The target was a RING-type E3 ubiquitin transferase from Percomorphaceae, possibly just one domain of it: MEKNLVEPVPQFIPQHLICPLTKKMFVDPVKTAYGTVYERKAIEEHLKKNQYDPLAGPGNELEMNDIRADQDMKKRVMDHRSRQIRF

The starting design was a 92-residue minibinder: HDDEDIKELKKQVKELLKRAKESLEKIENDDDANDNDKKNLKEILIELIRLLEKLLEFVEKGEISRERAEEIIELLKEELEIIEEDIKEEMD

The binder laid its second and third helices against a target helix bearing Gln71, Lys74, Lys75, Met78, Arg81 and Ser82. Target loops flanked the site, with Val27 and Asp28 on one side and Ile85, Arg86 and Phe87 at the far end.

All structures and binding outcomes here are predictions, with no experimental measurements behind them. A script chose the swaps, and each mutant was built from and compared with the best design so far, called the reference.

## Mutant 1

N40L and E43R changed helix 2, and E79D changed helix 3. The binder's Asn40 had touched target Gln71, while Glu43 and Glu79 formed salt bridges with target Lys75 and Arg81, respectively.

With these swaps, predicted binding fell far below the reference. Leu40 moved to target Lys75 and Asp79 kept its bridge, but Arg43 made no steady contact. Putting a positive charge beside that lysine may have contributed.

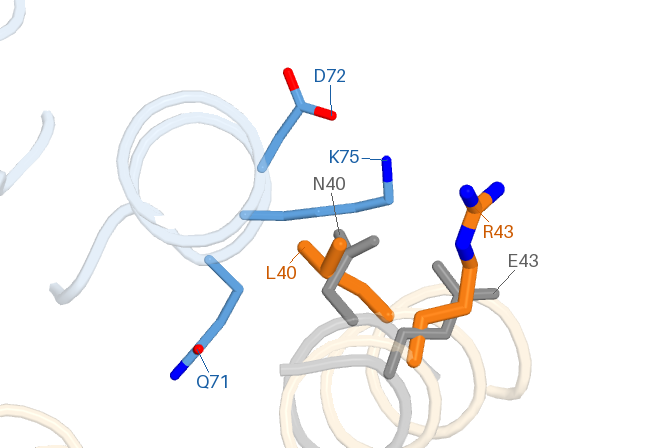
N40L and E43R near target Gln71, Asp72 and Lys75, with old side chains gray, new ones orange and target residues blue. Here and below, any dashes link polar atoms that lie close in one sampled model; only those that persist from model to model count as bonds in the text.

## Mutant 2

L41K, I44L and L55V altered helix 2, alongside I72L in helix 3. Leu41 had touched target Gln71, and Ile44 lay against target Lys74, Lys75 and Met78. Leu55 and Ile72 both met target Phe87.

When these were introduced, predicted binding declined steeply, and no reliable complex emerged. Adding a charge while reshaping three nonpolar contacts probably spoiled the fit.

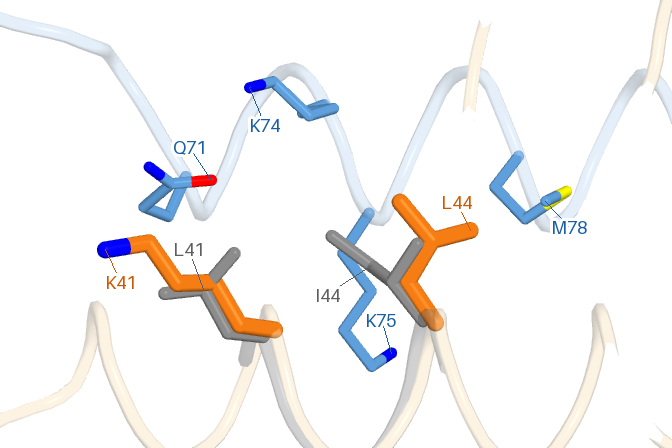
I44L and L41K superimposed on the reference, near target Gln71, Lys74, Lys75 and Met78.

## Mutant 3

I82V shortened a helix 3 residue that touched target Val27, Asp28 and Lys74.

The mutant looked neither better nor worse in predicted binding, so the reference stayed. Valine lost only the Val27 contact, which was apparently dispensable here.

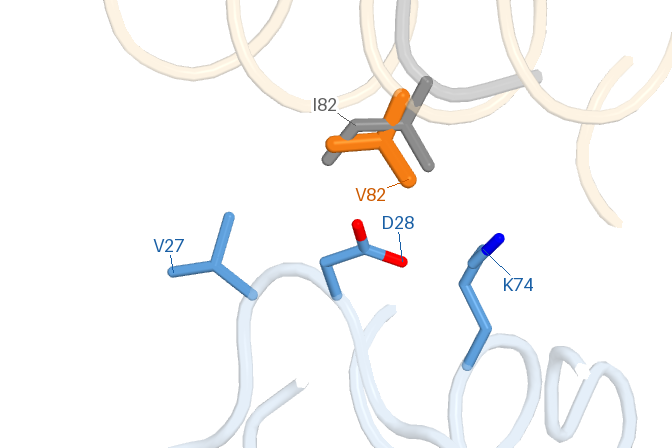
I82V beside target Val27, Asp28 and Lys74.

## Mutant 4

D37L and I44V in helix 2 came with R68Y and D86I in helix 3. Asp37 had touched target Gln71, and Ile44 the central target helix. Arg68 hydrogen-bonded to the backbone of target Arg86, while Asp86 bonded to target Gln71 and Lys74.

This mutant seemed, by prediction, to bind far less strongly, and its placement was uncertain. Trimming Ile44 and making two acids greasy were both plausible causes.

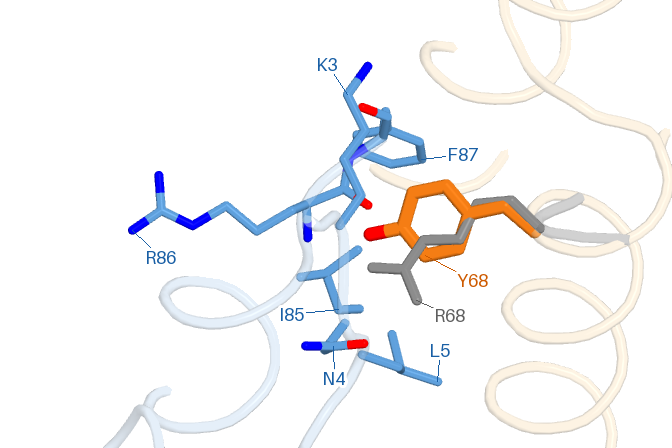
R68Y superimposed on the reference, near target Ile85, Arg86 and Phe87.

## Mutant 5

D37Q and I44Q revisited helix 2 contacts with target Gln71 and the Lys74–Met78 stretch. In helix 3, E78L and I82Y replaced two residues touching target Val27.

With these swaps, the binder ranked far below the reference in predicted binding, without a dependable docking position. Glutamine may have been too polar for position 44, or tyrosine too bulky for 82.

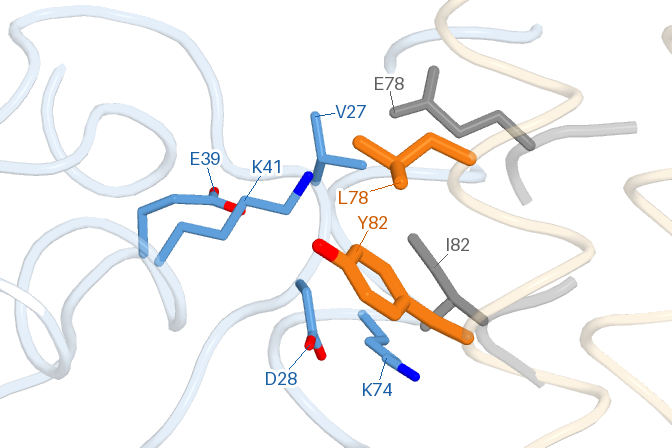
I82Y and E78L near target Val27, Asp28 and Lys74.

## Mutant 6

N40T in helix 2 joined R68H and D86N in helix 3. Asn40 had touched target Gln71, and Arg68 the backbone of target Arg86. Asp86 bonded to target Gln71 and Lys74 but sat near the like-charged target Asp28.

When these went in, predicted binding improved, and this mutant became the reference. Thr40 reached both Gln71 and Lys75 on the target, and His68 kept the backbone bond while adding contact with Phe87. Asn86 only grazed the target, and the binder's Glu43 lost its salt bridge. Extra packing and less repulsion perhaps outweighed the lost bonds, though no swap was isolated.

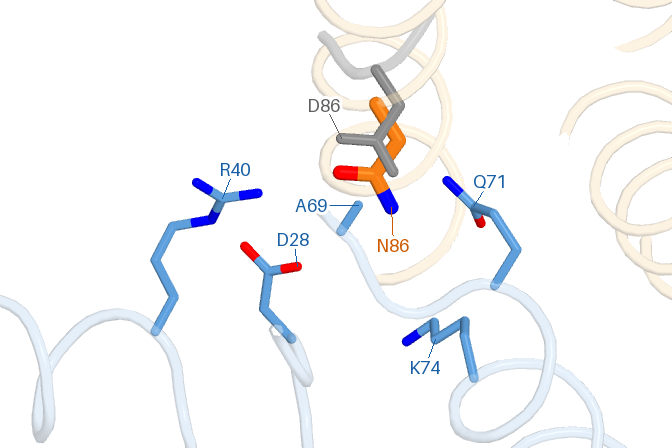
D86N among target Asp28, Arg40, Ala69, Gln71 and Lys74.

## Mutant 7

E43V changed a helix 2 residue resting on target Lys75, and E89D and E90Q changed the end of helix 3. Glu89 had bridged to target Arg40 and hydrogen-bonded to the Ala69 backbone, while Glu90 brushed target Gln71.

The mutant looked like a worse binder in the prediction. Val43 and Gln90 kept their contacts, but Asp89 held none steadily, suggesting that aspartate was too short.

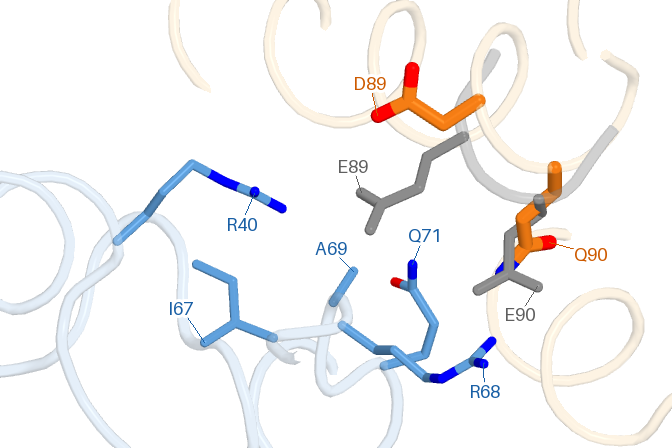
E89D and E90Q near target Arg40, Ala69 and Gln71.

## Mutant 8

I44T altered the helix 2 contact with target Lys74 and Lys75. In helix 3, L76V shortened a residue grazing target Ile85, and I82R replaced one against target Val27 and Asp28.

Modelled binding seemed much weaker, with no trustworthy arrangement of the chains. Turning two packed isoleucines polar was a likely cause.

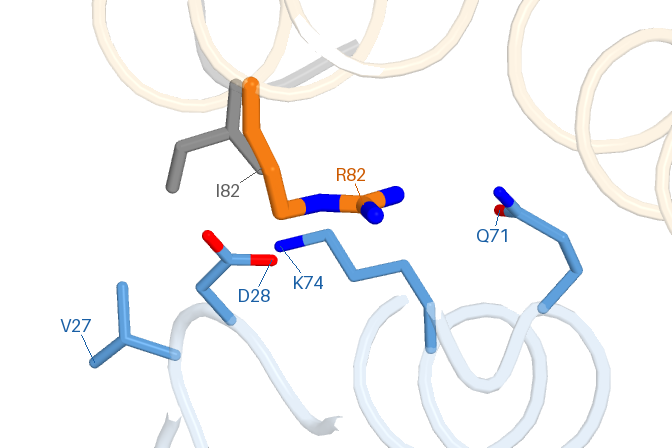
I82R superimposed on the reference, near target Val27, Asp28, Gln71 and Lys74.

## Mutant 9

E43Y in helix 2 came with L76M and E89Y in helix 3. The old residues had met target Lys75, Ile85 and Arg40, respectively.

With these swaps, the binder was predicted to rank far below the reference. Tyr43 gained a hydrogen bond to target Asp79, and Met76 still grazed Ile85. However, Tyr89 merely leaned on target Arg40, and the binder's Glu47 let go of target Ser82. Losing the salt bridge at 89 again may have mattered.

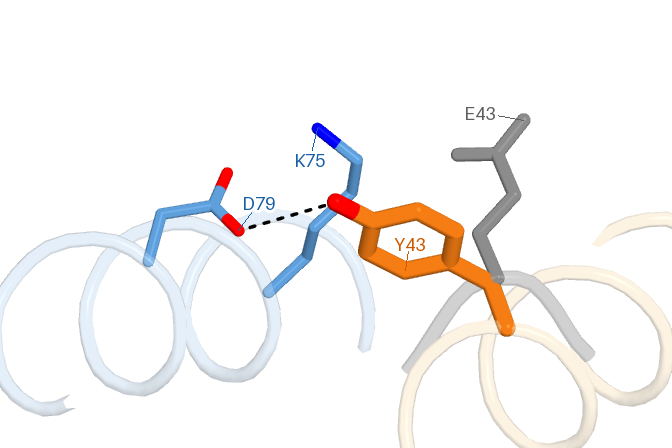
E43Y beside target Lys75 and Asp79.

## Mutant 10

L41E and K54L changed helix 2 residues touching target Gln71 and Phe87. In helix 3, L75V shortened a contact with target Ile85, and E90D altered a glancing one with Gln71.

When these were introduced, computed binding dropped sharply and the docking became unreliable. As in mutant 2, a charge at 41 was a suspect, as was the smaller side chain at 75.

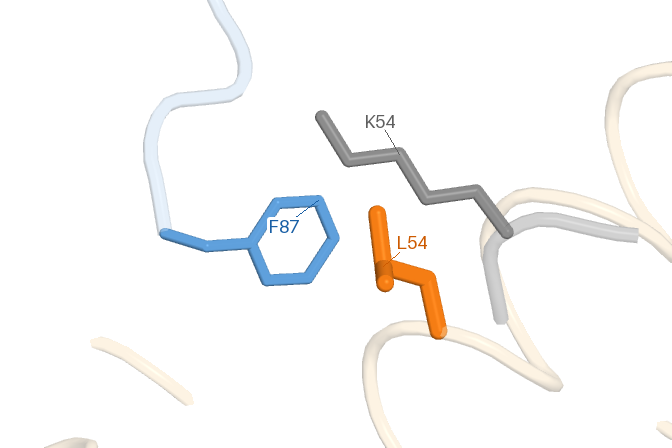
K54L beside target Phe87.

## Mutant 11

E74D shortened a helix 3 residue with no steady target contact.

The mutant looked level with the reference in predicted binding and was not kept. Asp74 also stayed clear of the target, which probably explains the indifference.

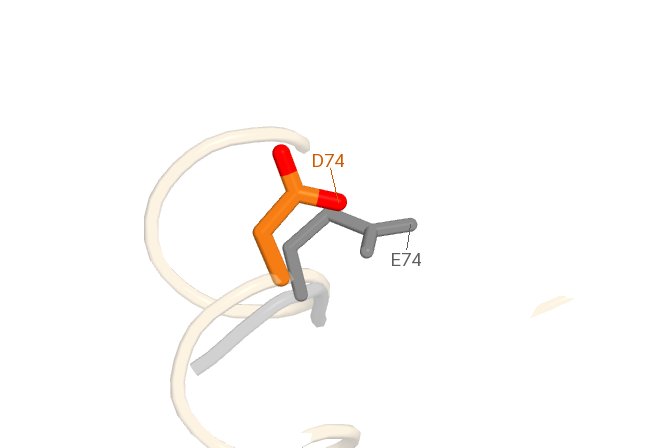
E74D, with no target residue close enough to draw.

## Mutant 12

E47L replaced a helix 2 glutamate that touched and hydrogen-bonded to target Ser82.

This mutant seemed to bind more strongly in the model and became the reference. Leu47 lay against both Ser82 and Met78 of the target, although the binder's Leu48 lost its Met78 contact. Covering the greasy methionine was apparently worth more than the hydrogen bond.

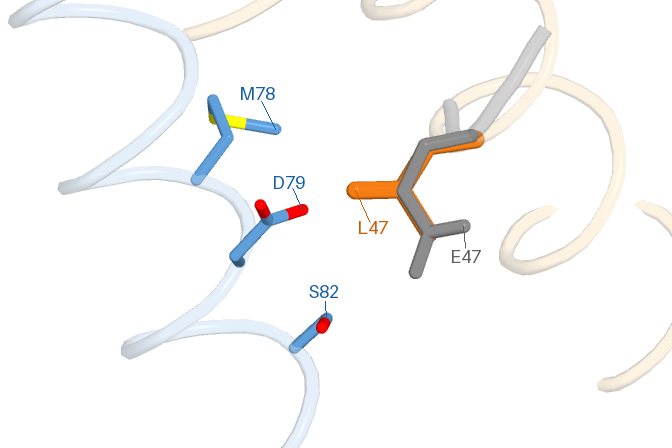
E47L near target Met78, Asp79 and Ser82.

## Mutant 13

I44F in helix 2 joined L76F, E79R and E90L in helix 3. Ile44 had rested on target Lys74 and Lys75, and Glu79 bridged target Lys74 and Arg81. Leu76 and Glu90 barely reached the target.

With these swaps, expected binding ranked far below the reference, and no convincing complex formed. Arginine between two positive partners probably repelled them, and the phenylalanines may have added crowding.

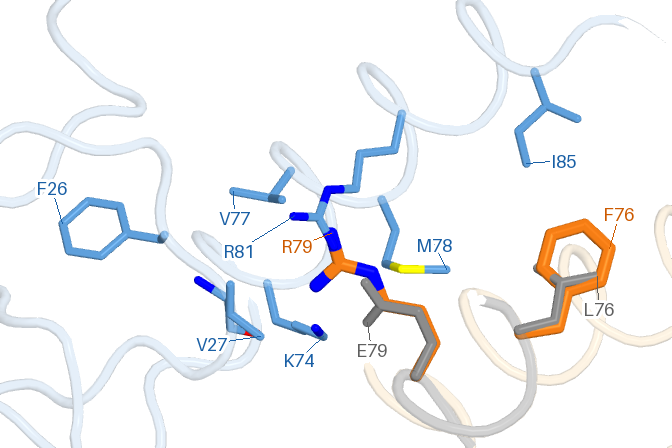
E79R and L76F superimposed on the reference, near target Lys74, Met78, Arg81 and Ile85.

## Mutant 14

K54E and F58R in helix 2 came with I72L and E90A in helix 3. Lys54, Phe58 and Ile72 had surrounded target Phe87, while Glu90 brushed target Gln71.

When these went in, predicted binding held steady, and the reference stayed. All three replacements around Phe87 still touched it, and the binder's Leu51 joined them, while Ala90 lost contact. Long charged side chains could apparently cover the ring with their carbon stems.

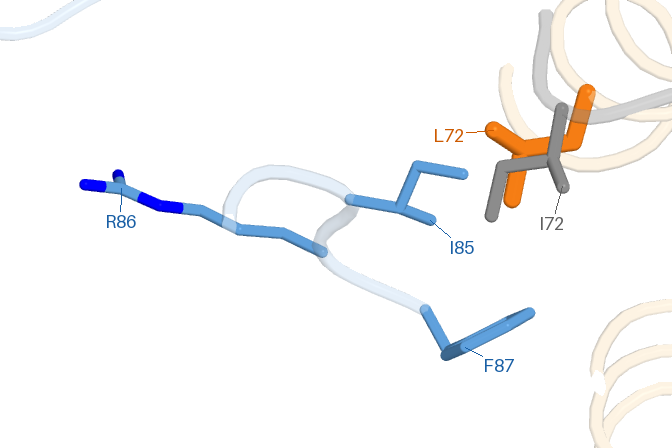
I72L near target Ile85, Arg86 and Phe87.

## Mutant 15

D37H and T40S changed helix 2, and E79S and E90H changed helix 3. Asp37 had bridged to target Arg68, Thr40 hydrogen-bonded to target Asp72, and Glu79 paired with target Lys74 and Arg81. Glu90 was peripheral.

The mutant looked like a far worse binder computationally, with no settled position on the target. Removing both salt-bridging acids offered a likely explanation.

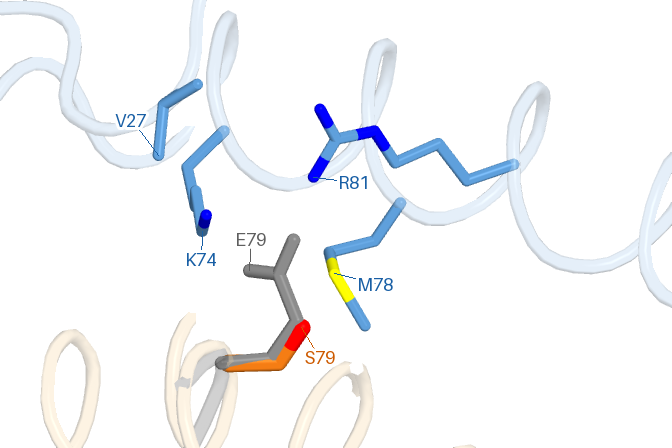
E79S superimposed on the reference, near target Val27, Lys74, Met78 and Arg81.

## Mutant 16

D32G in a loop and N36R in helix 2 changed residues with no steady target contact. I82V again shortened the helix 3 residue against target Val27 and Asp28.

Predicted binding seemed far weaker. The binder shifted, leaving Arg36 near the like-charged target Arg40, Val82 barely on target Val27, and Thr40 without its hydrogen bond. Since I82V alone had been neutral earlier, the combination may have been responsible, but the contacts did not explain the shift.

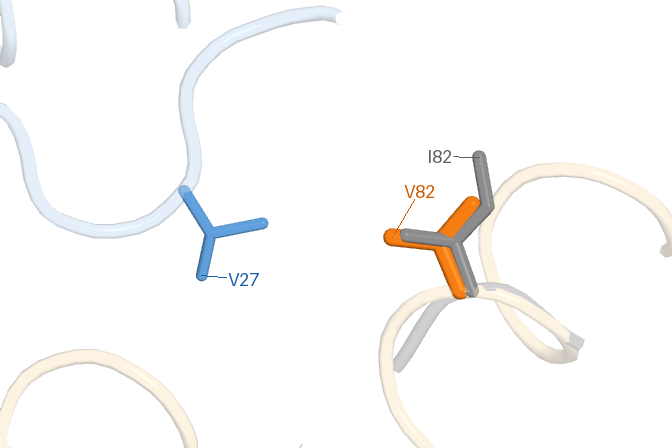
I82V beside target Val27, with the two designs superimposed.

## Mutant 17

N36R and L41M in helix 2 joined I83M and E85R in helix 3. Only Leu41 had held a steady contact, with target Gln71.

With these swaps, the binder ranked above the reference in predicted binding and replaced it. This time Arg36 formed a salt bridge with target Asp72, so its effect seemed to depend on context. Arg85 bridged to target Asp28 despite lying against target Arg40. Met41 kept the Gln71 contact, Met83 grazed target Gln71 and Lys74, and Leu48 regained target Met78. The new bridges plausibly helped, though neither was tested alone.

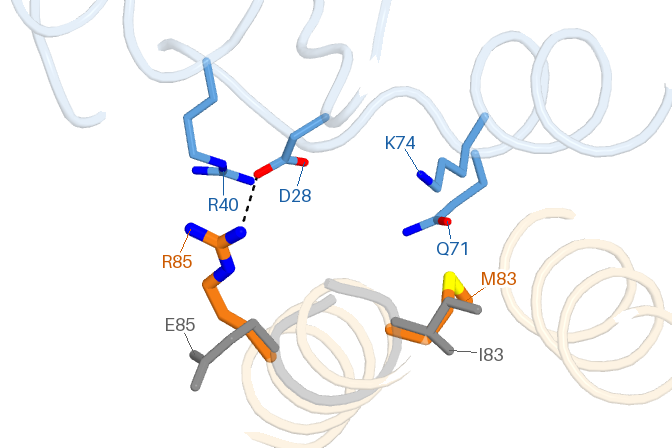
E85R and I83M near target Asp28, Arg40, Gln71 and Lys74.

## What the target wants

Mutant 17 was the best design overall, with a confidently modelled interface and far better predicted binding than the start. It carried N36R, N40T, L41M, E47L, R68H, I83M, E85R and D86N: HDDEDIKELKKQVKELLKRAKESLEKIENDDDANDRDKKTMKEILILLIRLLEKLLEFVEKGEISREHAEEIIELLKEELEIMERNIKEEMD

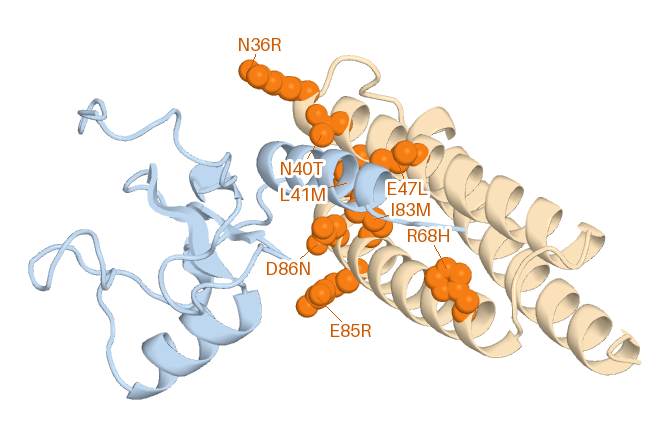
The final complex, with the target pale blue, the binder pale orange and side chains changed from the start as orange spheres.

The predictions favored a nonpolar strip on the binder. Ile44 rested on target Lys74 and Lys75, Leu47 and Leu48 covered Met78, and Leu51, Leu55, Ile72 and Leu75 met the Ile85–Phe87 end. Leucine at 47 was the only gain traced to a single swap. Every mutant that changed Ile44 lost its reliable docking, though always with other swaps present. Binder positions 54 and 58 tolerated charge, and 72 accepted leucine.

Around that strip, the predictions favored matched charges with enough reach: binder glutamates at 79 for target Lys74 and Arg81 and at 89 for target Arg40, and arginines at 36 and 85 for target Asp72 and Asp28. Thr40, His68 and a neutral Asn86 were favored as a set. On the evidence of combined swaps, the things to avoid were replacing the glutamates at 43, 79 or 89, putting a charge at 41, and putting a bulky side chain at 82.